The binder covered a patch of strands and loops, rich in basic side chains interspersed with nonpolar ones, on a predicted DNA-binding protein of the MmcQ/YjbR family from Actinomycetes. All structures and binding effects described here were computed, and none was tested by experiment.

Target sequence: MDAQKLQQIAGDCAADLPGTDLERRSAPDWDLYKVRGKVFLLMTDLPGHPVVILKADPDHAAALREQHSDITPGYHMNKTHWITVEGGGTVDEELVKELVVGSYRLVVDGLPRSLRPTGV

Starting 90-residue minibinder: GKEFLVTQSPVDDQIIRAKITDIATGENYYFDVLYDPDVYKKPPRIKGSVYNEKNDSAIVLVRLTSDKGYQEITVEYNFSTKKVLAIRDL

Here is the predicted structure of the unmutated complex.
């Protein structure tokens, strides 16, 4: 899928998740989607093209990179726990939404129970 | 070329702010370094910097430390555009 459409789909999916806040930063230019202050989705054009950066379980991240040429280790982020989705390959809209929700759940599961958003 | 000092301060538990001070003019420039605090239990540390005269930029070395070792990145900050040009994994 087109890389700008990739970012639109990922961002729209993330914005609908309970307790999500978008923080736009400069120097560097990051769009950060956070739940209870913790980032679970980053979007940027900093590599020279639009990317989406997500947290994933290490074994799942490794499998995704083997299966999809448009999934690489997390740009800037830890290479074991984060992946980058670039678009223009085999990743489709359904998979993008699954990865966004998966990243959100990993971050929420790491929160103290009292801080977790209601309904998750 | 240009001589500068780089210092850092916390913004929150996921971001540190680098402050670049031009020694000759006293002018300050800023960029942020994002990190995952669940993976890196200590804030990133600025380890050094050099001037890239070709681009009019500072190349700043940053170390991220976990229980298993460390990862280093460089951040290239352009003085002319006041933008981060690149973040490169080492």
């Amino acid at each position: 899928m087109d890389a700008q459409k990739l970012q639109q789909i990922a961002g729209d999916c993330a914005a609908d998740l309970p307790g999500t806040d978008l923080e736009r930063r400069s120097a560097p230019d990051w769009d950060l989607y956070k739940v209870r202050g913790k980032v679970f989705l980053l979007m940027t054009d900093l590599p020279g093209h639009p990317v989406v950066i997500l947290k994933a379980d290490p074994d799942h991240a490794a499998a995704l990179r083997e299966q999809h040429s448009d999934i690489t280790p997390g740009y800037h982020m830890n290479k074991t726990h984060w992946i980058t989705v670039e678009g223009g390959g085999t990743v489709d809209e359904e998979l993008v939404k699954e990865l966004v929700v998966g990243s959100y759940r990993l971050v929420v599961d790491g929160l103290p129970r009292s801080l977790r958003p209601t309904g998750v | 070329g240009k001589e500068f000092l780089v210092t850092q301060s916390p913004v929150d538990d996921q971001i540190i702010r680098a402050k670049i001070t031009d020694i000759a003019t006293g002018e300050n420039y800023y960029f942020d370094v994002l990190y995952d605090p669940d993976v890196y239990k200590k804030p990133p540390r600025i380890k050094g910097s050099v001037y890239n005269e070709k681009n009019d930029s500072a190349i700043v070395l940053v170390r991220l430390t976990s229980d298993k070792g460390y990862q280093e990145i460089t951040v290239e900050y352009n003085f002319s555009t006041k933008k981060v040009l690149a973040i490169r994994d080492l």

In the starting model, binder Leu34 lay against target Leu32, Leu42 and Met77, while binder Asp32, Asp36, Asp38 and Asp89 paired with positive charges. This design served as the first lead.

The first candidate, Asp36Ser, ranked far worse. The loop aspartate had formed a salt bridge with target Lys55 and a hydrogen bond with target Trp82. Serine, shorter and uncharged, made neither, which probably explained the drop.

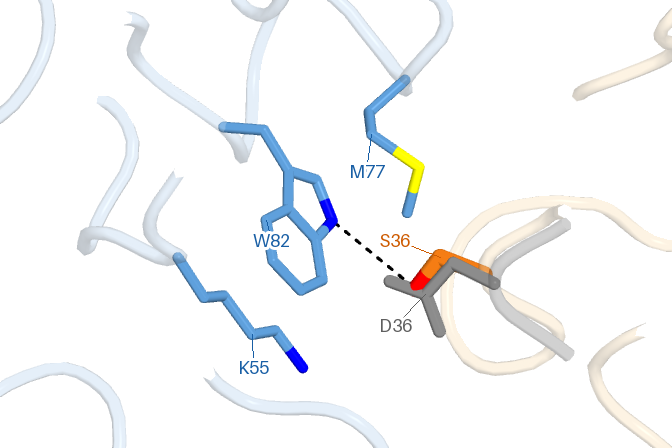
Asp36Ser near target Lys55, Met77 and Trp82, with the old side chain gray, the new one orange and target residues blue. Only one of the repeated predictions is pictured each time, with dashes for its possible hydrogen bonds; the description keeps to bonds found in a majority of the models.

With Ile15His+Tyr35Ile, the modelled interaction became much weaker. Binder Ile15, on strand 2, had rested against target Arg25, and loop residue Tyr35 had only grazed target Met77. The candidate could not be placed reliably on the target, and neither replacement could be blamed separately.

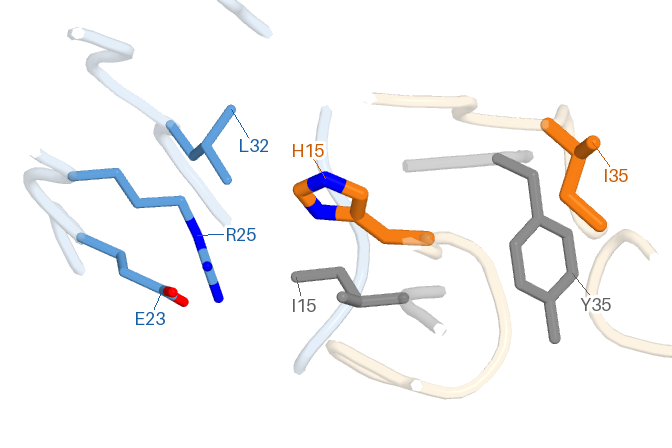
Ile15His+Tyr35Ile, shown with target Glu23, Arg25 and Leu32.

Gln14Val+Asp89Glu ranked far below the current lead. Valine touched target Val39 but could not reproduce the loop glutamine's hydrogen bonds to the backbone of target Gly37 and Val39. On strand 7, Glu89 kept the salt bridge to target Lys79 without the aspartate's close packing. Either loss might have mattered.

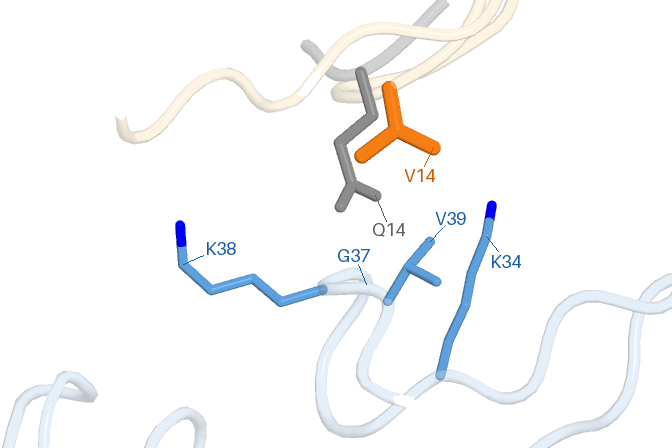
Gln14Val beside target Gly37, Lys38 and Val39.

Leu34Gln+Gln71Met greatly weakened the modelled interaction. Binder Gln71, on strand 6, had only skimmed the target loop from His76 to Lys79, whereas Leu34, on strand 3, had occupied the nonpolar patch. A polar amide there was the likelier culprit, but the paired replacements and an uncertain binding arrangement left this unproven.

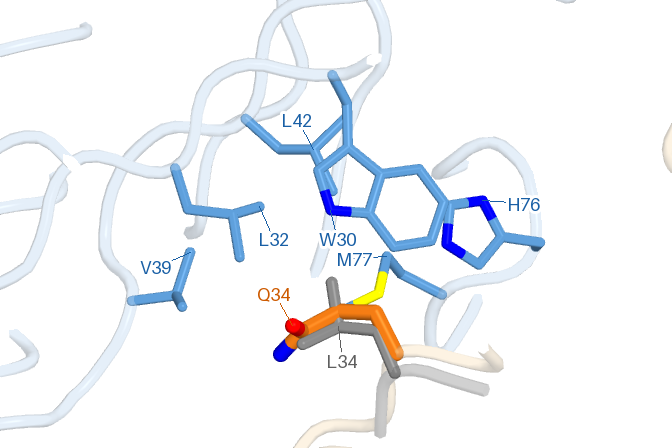
Leu34Gln among target Leu32, Leu42, His76 and Met77.

Phe31Tyr left the ranking essentially unchanged and was not kept. Both rings, projecting from strand 3, lay against target Ala27, and the added hydroxyl found no partner on the target.

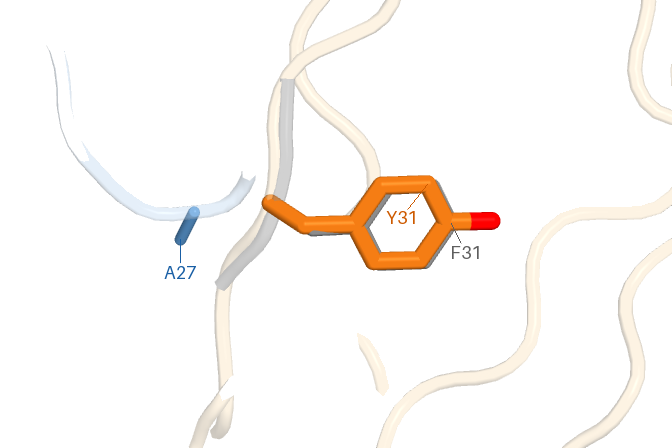
Phe31Tyr next to target Ala27.

Asp89Glu alone ranked worse. The longer acid still paired with target Lys79 but no longer nestled against it, and binder Tyr40 lost its hydrogen bond to target Asn78. Conserving charge was apparently not enough. The steeper fall of the earlier pair suggested that Gln14Val had carried its own cost.

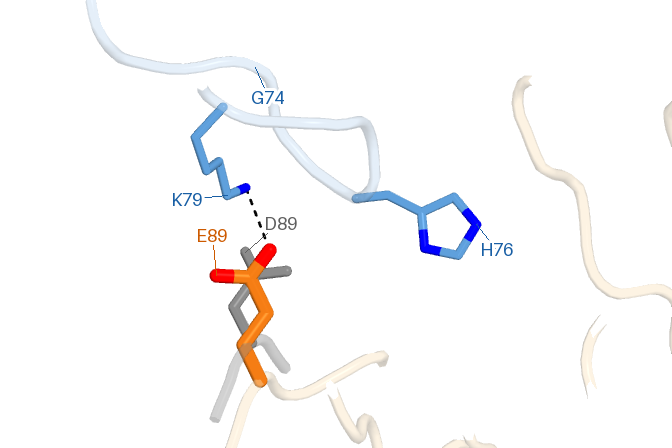
Asp89Glu with target Gly74, His76 and Lys79.

Ile15Met strengthened the modelled interaction and became the current lead. Methionine leaned on target Arg25 as isoleucine had, while binder Leu34 lost contact with target Met77. A flexible, unbranched chain may have fitted better along the arginine, but the contacts did not explain the gain.

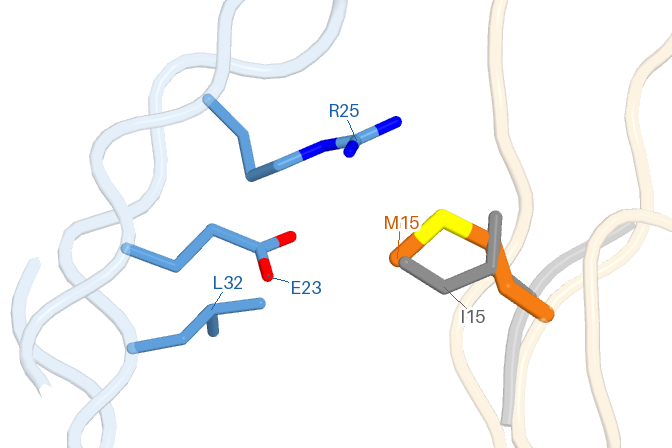
Ile15Met near target Glu23, Arg25 and Leu32.

Adding Leu64Phe gave a better ranking, and it was carried forward with Met15. The strand 5 leucine had made no lasting contact with the target, and phenylalanine merely brushed its His76. Elsewhere, binder Ile87 gained packing against target Tyr75, binder Leu34 exchanged target Leu32 for Met77, and binder Gln14 lost some contacts. The ring may therefore have acted indirectly, by adjusting how the binder sat.

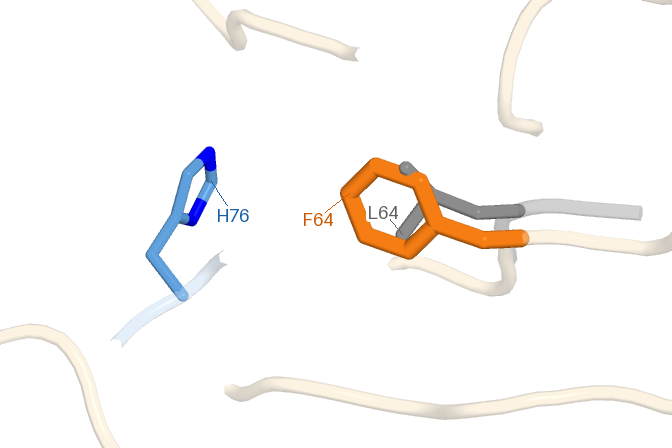
Leu64Phe beside target His76.

On this new lead, Asp89Glu ranked far worse. Here the aspartate had both packed against target Lys79 and hydrogen-bonded to the backbone of target His76. Glutamate retained only the salt bridge, and binder Asp36 lost its pairing with target Lys55. The extra methylene again seemed a poor fit.

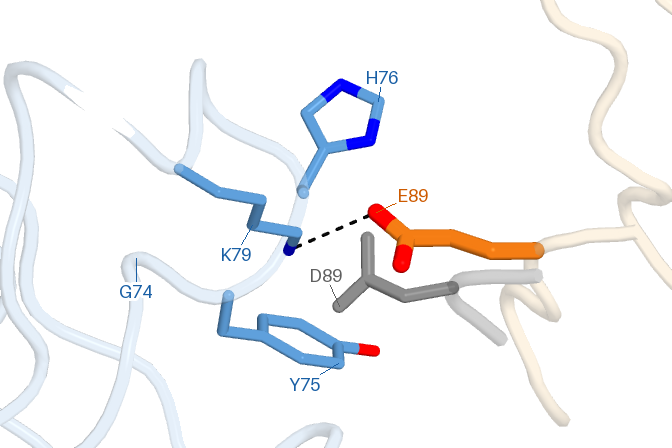
Asp89Glu alongside target Tyr75, His76 and Lys79.

The modelled interaction grew weaker with Gln71Arg. In the current lead, the glutamine had hydrogen-bonded to the backbone of target Met77 and rested on target Lys79. Arginine bonded to the backbone of target His76 instead and brought positive charge close to that lysine, while binder Tyr40 lost its hold on target Asn78. Either the repulsion or the disturbed tyrosine could have contributed in this setting.

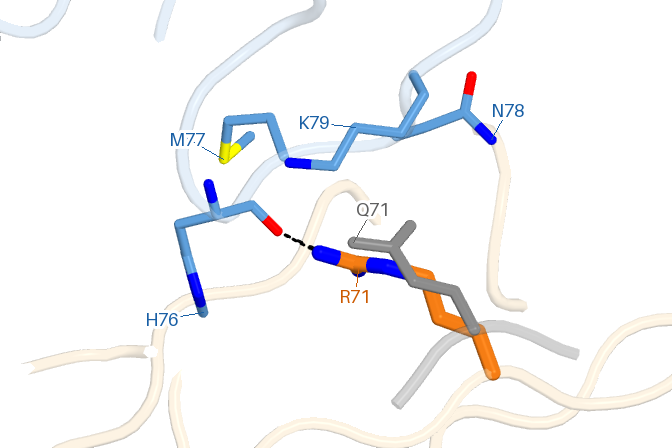
Gln71Arg with target His76, Met77, Asn78 and Lys79.

Phe64Val ranked worse than the current lead. Valine lost the light contact with target His76, binder Ile87 parted from target Tyr75, and binder Asp89 lost its hydrogen bond to the target backbone. This was consistent with phenylalanine supporting the contacts of strand 7.

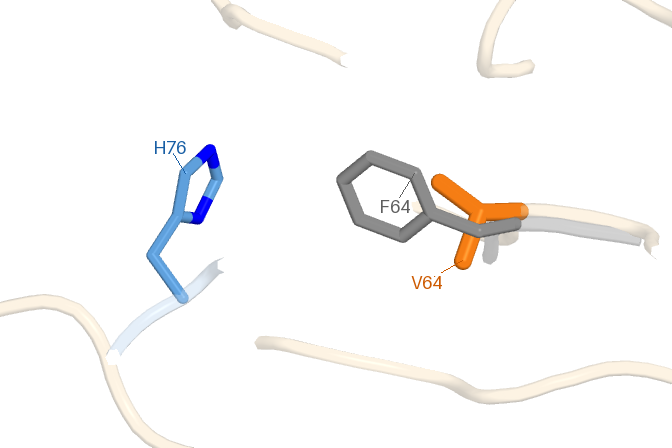
Phe64Val near target His76.

Asp38Ser made no appreciable difference to the ranking, so the lead stood. The loop aspartate's salt bridges to target Lys38 and Lys55 gave way to a hydrogen bond with the latter. Binder Asp13 took up the pairing with target Lys38, perhaps compensating.

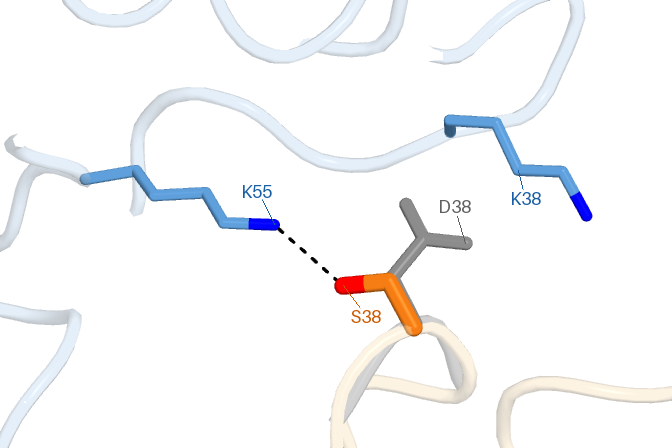
Asp38Ser with target Lys38 and Lys55.

Phe64Trp+Asp89Ile produced a much weaker modelled interaction. Tryptophan, like phenylalanine, only skimmed target His76. Isoleucine settled against target Tyr75 and His76 but surrendered the backbone hydrogen bond and the salt bridge to target Lys79. Losing the aspartate was a plausible cause, although the bulkier ring could not be excluded.

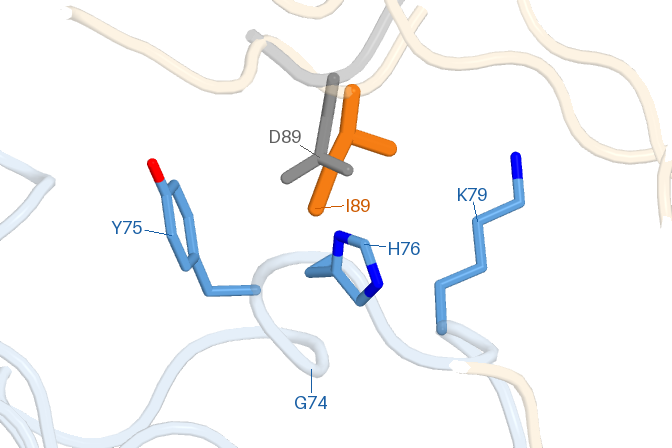
Asp89Ile among target Tyr75, His76 and Lys79.

Tyr40Asp+Gln71Arg ranked better, and both replacements joined the current lead. Loop residue Asp40 hardly reached target Asn78, which the tyrosine had hydrogen-bonded. Binder Arg71 again bonded to the backbone of target His76 and remained near Lys79, but now also lay against target Met77. Because Gln71Arg alone had ranked worse on the same lead, Asp40 evidently helped in its presence, possibly by offsetting the added positive charge. Whether Tyr40Asp would have helped alone was not examined.

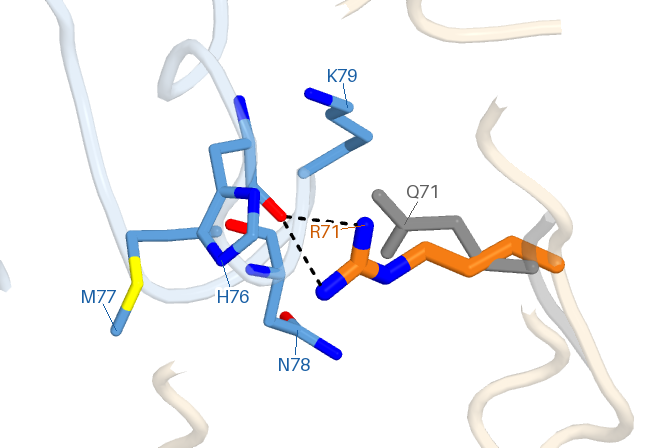
Gln71Arg beside target His76, Met77, Asn78 and Lys79.

The ranking for Val39Met+Phe64Tyr was far worse. Methionine, in a binder loop, covered target Asn78 and His81 as valine had, and tyrosine kept a marginal contact with target His76. The contacts did not account for the decline or single out either replacement.

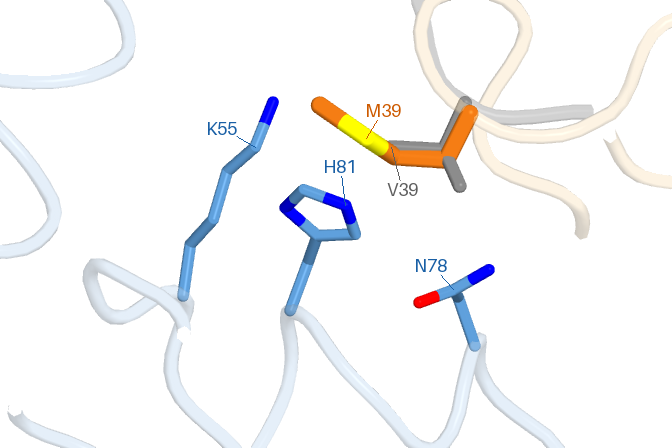
Val39Met near target Lys55, Asn78 and His81.

Gln14Tyr weakened the modelled interaction. Tyrosine hydrogen-bonded to target Glu23 and Lys34, but gave up the glutamine's bonds to the backbone of target Gly37 and Val39 and its contact with target Lys38. The new bonds apparently did not repay the old.

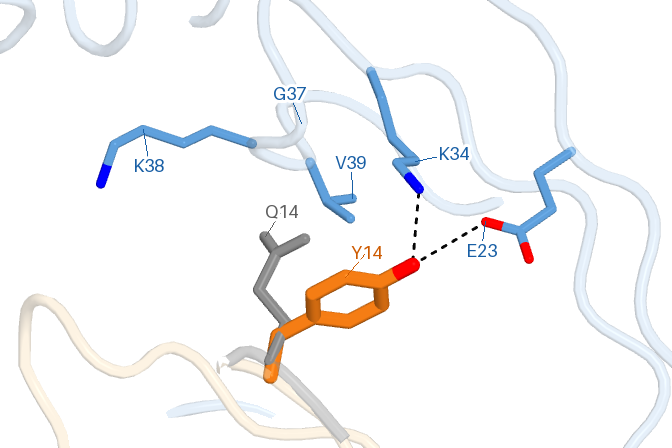
Gln14Tyr with target Glu23, Lys34, Gly37, Lys38 and Val39.

The best design overall carried Ile15Met+Tyr40Asp+Leu64Phe+Gln71Arg. It ranked far better than the start, and its interface was predicted with confidence.

Final sequence: GKEFLVTQSPVDDQMIRAKITDIATGENYYFDVLYDPDVDKKPPRIKGSVYNEKNDSAIVLVRFTSDKGYREITVEYNFSTKKVLAIRDL

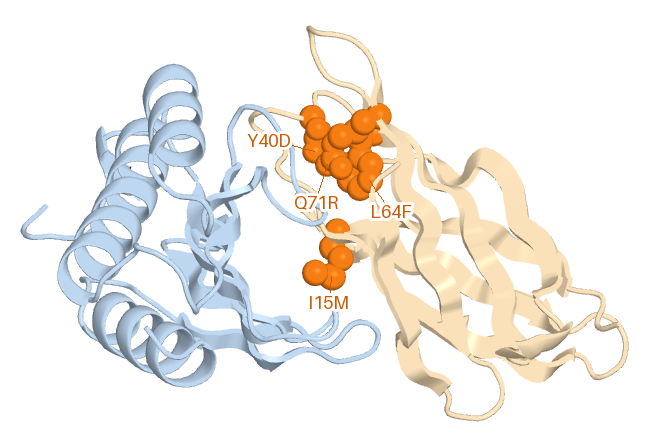
The final complex, with the target pale blue, the binder pale orange and side chains that differ from the start as orange spheres.

Taken together, the predictions favored a nonpolar center surrounded by precisely placed polar groups. Binder Leu34 covered target Leu32, Leu42 and Met77, with Phe31, Val84 and Ile87 of the binder adding further packing. Aspartates at binder positions 32, 36 and 89 met target Arg25, Lys55 and Lys79, respectively, although position 32 was never varied, and the acid at 38 appeared dispensable. The models also preferred glutamine at binder position 14 to reach the target backbone, methionine at 15 along target Arg25, phenylalanine at 64 near target His76, and arginine at 71 only when accompanied by aspartate at 40. They disfavored serine at 36, a longer acid at 89, valine at 64 and tyrosine at 14, and, less certainly, a polar side chain at 34.